# Fitting a helical minibinder to a nematode PDZ domain

The chemical problem at this site was to cover exposed valines, prolines and aromatic rings while accommodating a charged arginine and polar loop backbone beside them. The target was a PDZ domain-containing protein from Nematoda, and the binder a helical chain of 63 residues.

Target sequence: MFQVSRRLRSRSLQLFTGLAIWKCVPIIVQLEKDSRGLGFSVVDYRDPLHPGESVIVVRSLVPGGLAQADGRIVPGDRLMFVNDEDLSNSTLEHAVAVLKSAPDGLVRLGIAKPVPIEQVMYNNSSK

Starting binder: SKAERERELREMAERLIERLLEQGNVADAQLALFYYRFFMEFKDEISPDWLERMLREIAERNQ

Every structure and binding effect described here came from computation, and none was measured.

At the start, the binder's second helix set F34, F38 and F42 against a surface including target W22, V43, Y45, V57 and P75, while binder E45 formed a salt bridge with target R59. Each mutant was made from, and compared with, the best design up to that point, called the working design.

## F38->Y

In comparison to the working design, the binder carrying F38->Y showed a predicted loss of affinity. Binder F38, in helix 2, had rested against target Y45, V57, P75 and G76. The mutant could not be placed reliably, but this largely nonpolar patch may have offered the added hydroxyl no partner. Phenylalanine stayed.

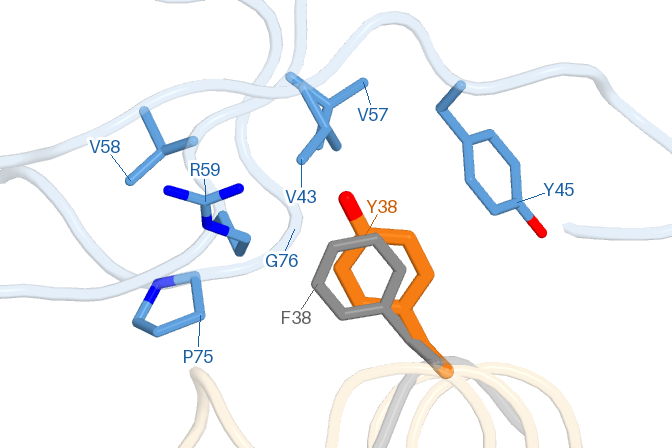
F38->Y laid onto the earlier pose near target Y45, V57, P75 and G76, with the old side chain gray, the new one orange and target residues blue. In every panel, a dashed line is a polar contact in that particular model; the text follows the consensus of the predictions, so the two can differ.

## I17->T and D28->E

It seemed that I17->T with D28->E was favorable to predicted binding, and both were kept. In helix 1, binder I17 had only grazed target L8, and threonine made no lasting contact. In helix 2, D28 had lacked a steady partner, whereas the longer glutamate reached target P116. The pose shifted, bringing binder A27 onto target I117 and binder Y35 onto target P114. Better coverage of this proline-rich stretch may explain the gain, though neither edit was tested alone.

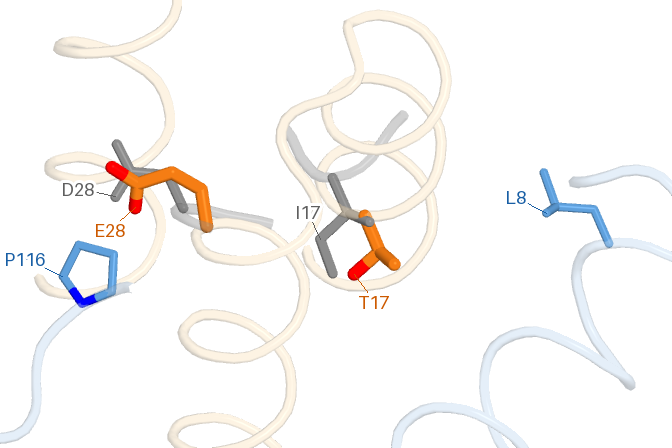
I17->T and D28->E, with target L8 and P116.

## L31->N and R61->K

Put simply, L31->N with R61->K was predicted to make the binder stick far less tightly. Binder L31, in helix 2, had covered target P114 and V115, while R61, in helix 3, only brushed target P116. No dependable pose emerged. A polar amide replacing leucine against nonpolar residues was the likelier cause, although the lysine could have contributed.

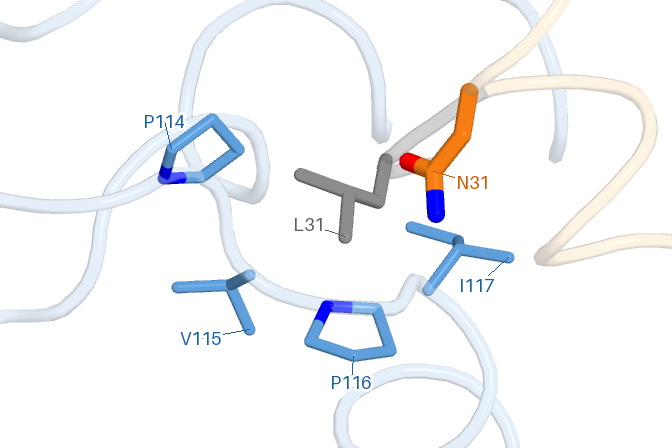
L31->N, with target P114, V115, P116 and I117.

## Y35->V and E45->M

The computed verdict on Y35->V with E45->M was greatly reduced binding. Binder Y35 had lain against target P114, and E45, in the loop after helix 2, had paired with target R59. The mutant's placement was uncertain, but valine lacks a ring to lay against proline and methionine cannot form a salt bridge, so either could have been costly.

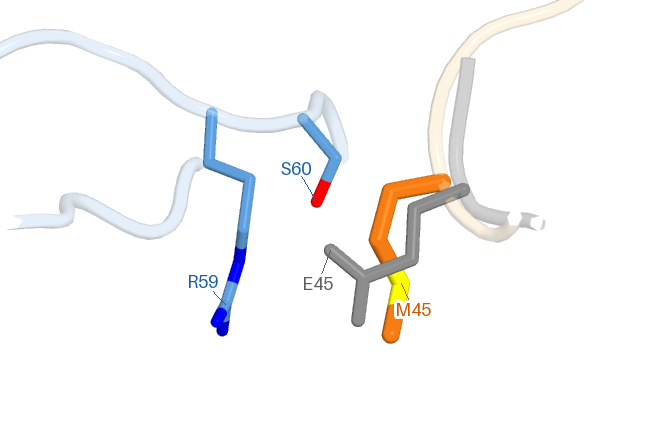
E45->M laid onto the earlier pose, with target R59 and S60.

## R61->I

Against the working design, the binder carrying R61->I lost predicted affinity. Binder R61 had made only glancing contact with target P116, and the mutant had no trustworthy pose, so contacts did not explain the loss. Arginine may simply have suited this helix end better than a branched, nonpolar residue.

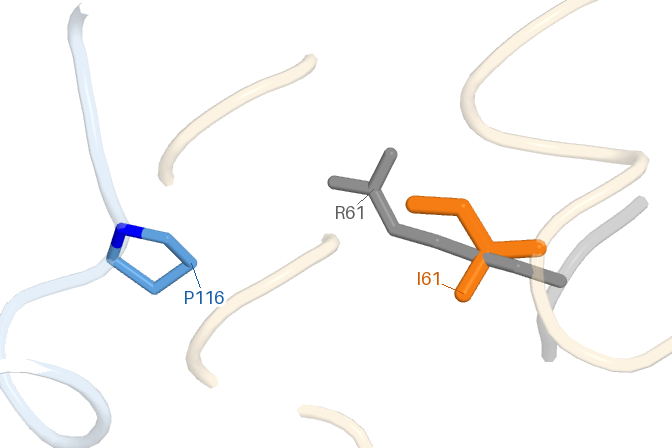
R61->I, with target P116.

## L33->M and I46->W

L33->M with I46->W appeared unfavorable to modelled binding. Binder L33, in helix 2, had leaned on target F16, and the loop residue I46 on target P75. Both replacements were still hydrophobic, which suggested a problem of shape, perhaps the bulky indole beside the proline. Without a reliable pose, this remained conjecture.

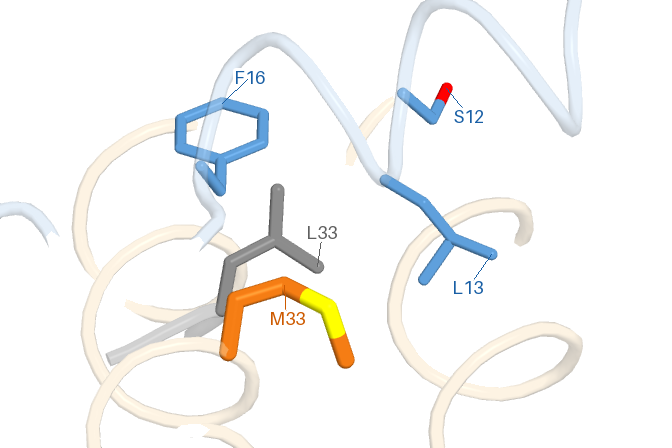
L33->M, with target S12, L13 and F16.

## A27->M and R37->F

With A27->M and R37->F, the binder was expected to hold the target less tightly. Both positions lay in helix 2, where A27 had fitted against target P116 and I117, and R37 had skimmed target L13 and F16. The mutant's pose was unresolved. Methionine may have crowded the alanine's site, or phenylalanine may have removed useful polarity.

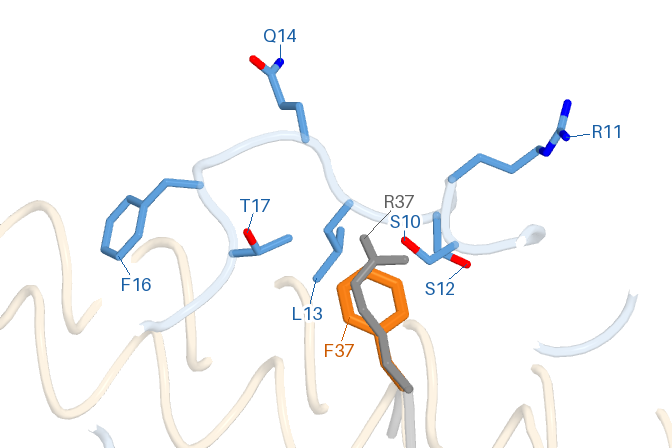
R37->F, with the target segment from S10 to Q14, plus F16 and T17.

## Y35->W

The predicted verdict on Y35->W was sharply reduced binding. Tryptophan preserved the aromatic character of binder Y35, which had met target P114, yet no credible pose resulted. Together with the earlier valine mutant, this suggested that the site suited a single ring, although only tryptophan was tested alone.

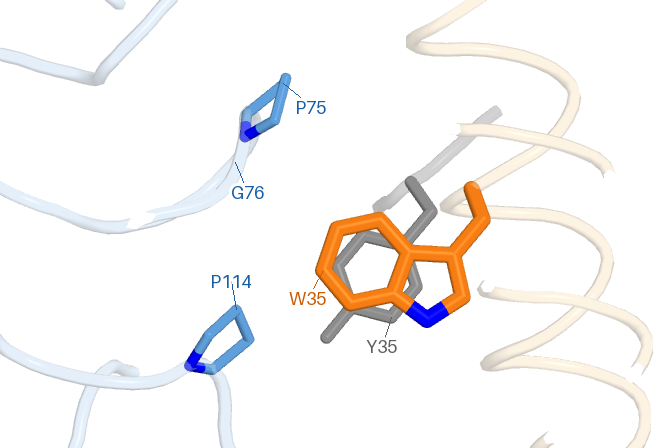
Y35->W, with target P75, G76 and P114.

## E14->L and E45->D

Relative to the working design, the binder carrying E14->L and E45->D showed lower computed affinity. Binder E14, in helix 1, had no stable target contact at this stage, while E45 still paired with target R59. Aspartate kept the charge but shortened its reach, possibly weakening the salt bridge. The pose was too uncertain to confirm this or to clear the leucine.

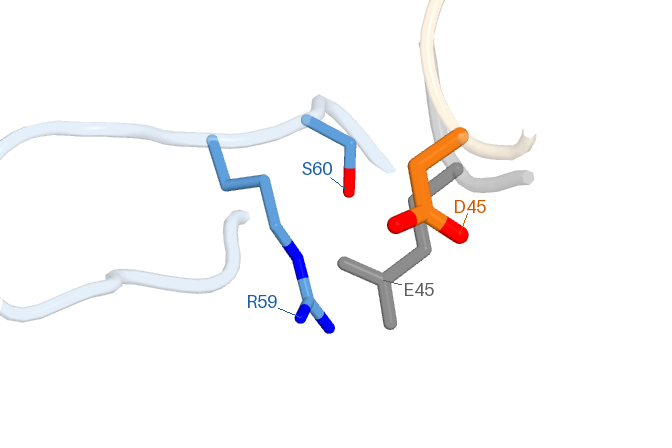
E45->D, with target R59 and S60.

## A27->W and I46->M

A27->W with I46->M seemed strongly unfavorable to predicted binding. Binder A27 had sat against target P116 and I117, and binder I46 against target P75. No firm pose was obtained. As with methionine at position 27, crowding was plausible, but the flexible replacement for I46 might also have fitted poorly.

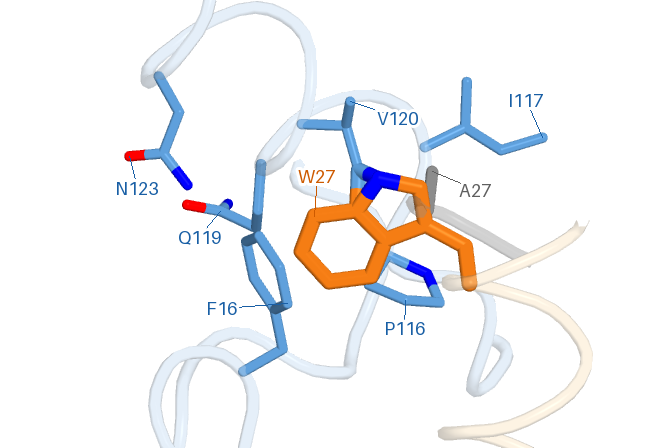
A27->W, with target F16, P116, I117, Q119, V120 and N123.

## R15->P

In short, R15->P made the modelled binder stick more tightly, and it was carried forward. Neither residue at this helix 1 position touched the target steadily, and binder A27 lost its contact with target I117, so contacts did not account for the gain. Proline tends to disrupt helices and may have acted through the binder's shape.

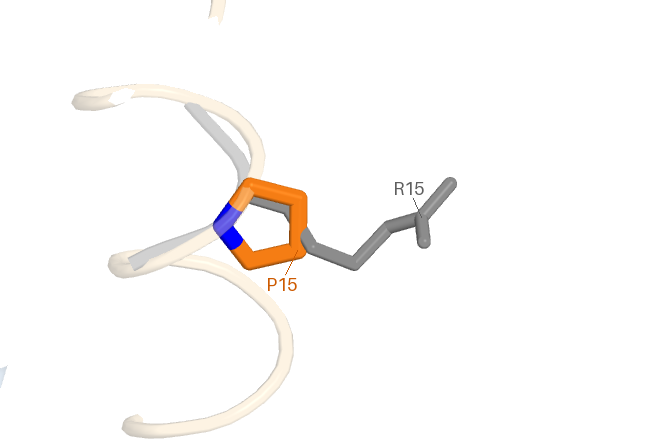
R15->P, with the old binder laid onto the new pose and no target residue near enough to draw.

## A27->Y and L33->V

The verdict on A27->Y with L33->V was a large drop in predicted binding. Binder A27 had contacted target P116, but tyrosine only grazed target A20. Binder L33, by then against target F2 and L15, gave way to a valine on target L13. The pose moved, and binder E14 and E18 gained contacts around target S12 and L13, evidently without compensating. Once more a large residue at position 27 accompanied a loss, though never in isolation.

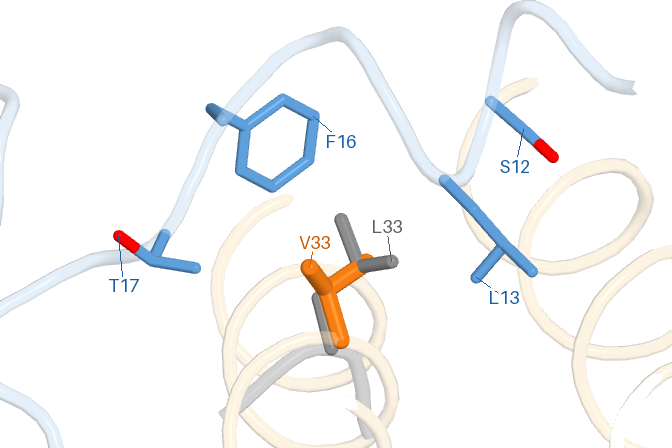
L33->V, with the old binder laid onto the new pose near target S12, L13, F16 and T17.

## E14->N and F42->M

Compared with the working design, the binder carrying E14->N and F42->M lost much predicted affinity. Binder E14 had scarcely reached target M1 and Q3, whereas F42, in helix 2, had pressed on target V43 and R59. The mutant could not be positioned with confidence. Losing a flat ring suited to both valine and arginine seemed the more probable cause.

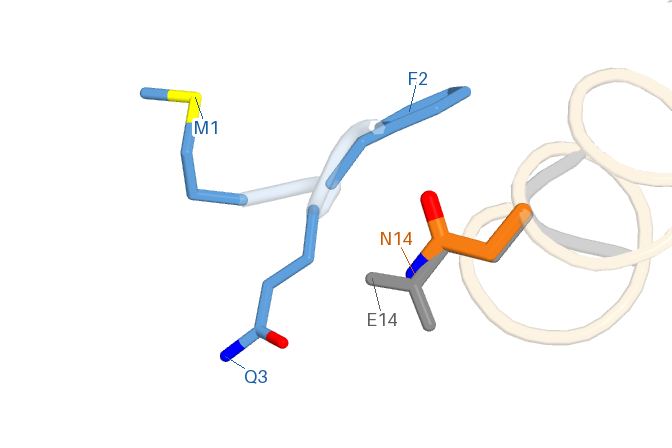
E14->N laid onto the earlier pose, with target M1, F2 and Q3.

## E28->D and Q30->S

It seemed that E28->D with Q30->S was unfavorable to computed binding. Both edits shortened helix 2 side chains, and the pose shifted. Binder E28 had lain on target P116, while aspartate only brushed P116 and Q119. Binder Q30 had met target L15 and T17, while serine held no steady contact. Both positions apparently benefited from reach.

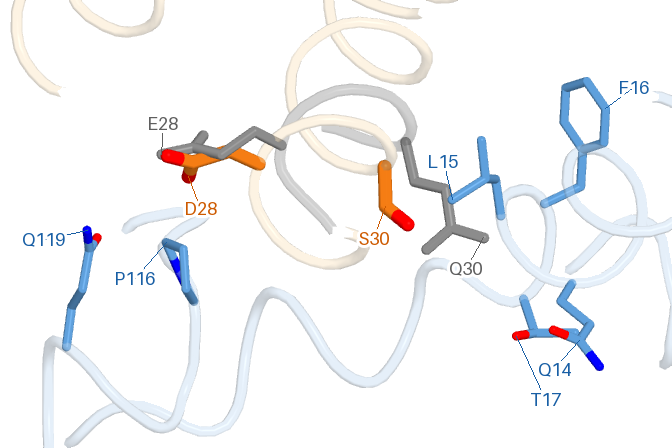
E28->D and Q30->S, with target Q14 to T17, P116 and Q119.

## Q30->H and L33->S

Put simply, Q30->H with L33->S was predicted to tighten binding, and both joined the working design. Histidine kept the glutamine's contacts with target L15 and T17. Binder L33 had rested on target F2 and L15, whereas serine nestled against target L13 and L15 and hydrogen-bonded to the backbone of both. The pose shifted, putting binder A13 and E14 on target L13 and binder T17 on target S12. A small hydroxyl could satisfy backbone groups as leucine, methionine and valine side chains could not, though the credit belonged to the pair.

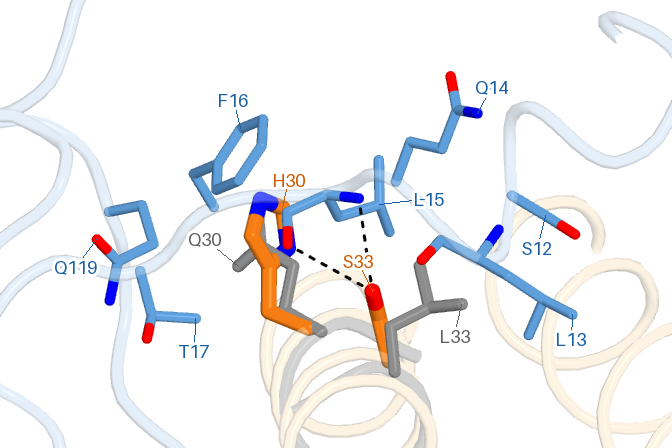
Q30->H and L33->S, with target S12 to T17 and Q119.

## K2->R and W50->Y

The computed verdict on K2->R with W50->Y was improved binding, and both were retained. Neither residue at binder position 2 engaged the target steadily. In helix 3, tyrosine reproduced the tryptophan's packing on target V74 and P75 and its hydrogen bond to the P75 backbone. Binder A13 lost contact with target L13. These contacts left the gain unexplained.

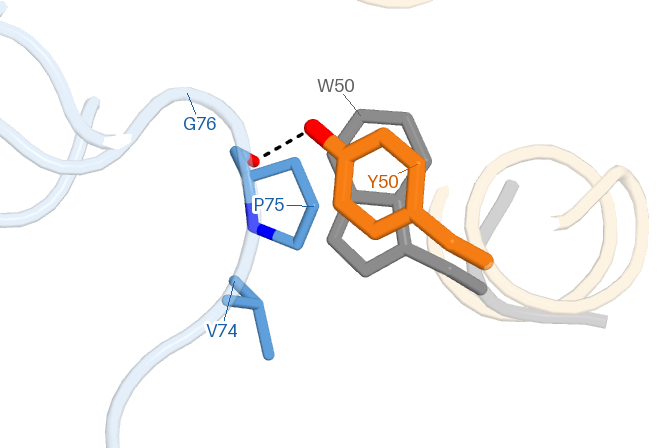
W50->Y, with target V74, P75 and G76.

## The resulting design

The best design carried K2->R, R15->P, I17->T, D28->E, Q30->H, L33->S and W50->Y. Its predicted binding was far better than the starting binder's, and its interface was modelled with confidence.

Final binder: SRAERERELREMAEPLTERLLEQGNVAEAHLASFYYRFFMEFKDEISPDYLERMLREIAERNQ

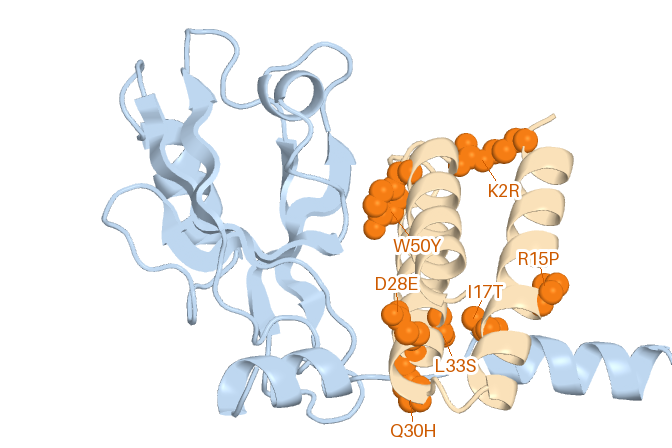
The final complex, with the target pale blue, the binder pale orange and side chains that differ from the start as orange spheres.

## What this target wants from a binder

The predictions favored an aromatic core on helix 2: F34 against target I21, W22, Y45 and G76, F38 against target Y45, V57 and P75, and F42 against target V43 and R59. Beside it, binder E45 supplied a long acidic side chain for target R59, I46 a branched hydrophobe for target P75, and Y50 a ring that also hydrogen-bonded to the P75 backbone.

Target P114 to P116 was best covered by a small A27, a long E28, a nonpolar L31 and the single ring of Y35. Target L13 to T17 suited polar partners, with binder H30, S33 and R37 all hydrogen-bonding to its backbone.

The clearest edits to avoid, each tested alone, were F38->Y, Y35->W and R61->I. Paired edits argued more tentatively against bulk at binder position 27, polarity at 31, shortening at 28, 30 or 45, and replacing F42, I46 or the charge of E45.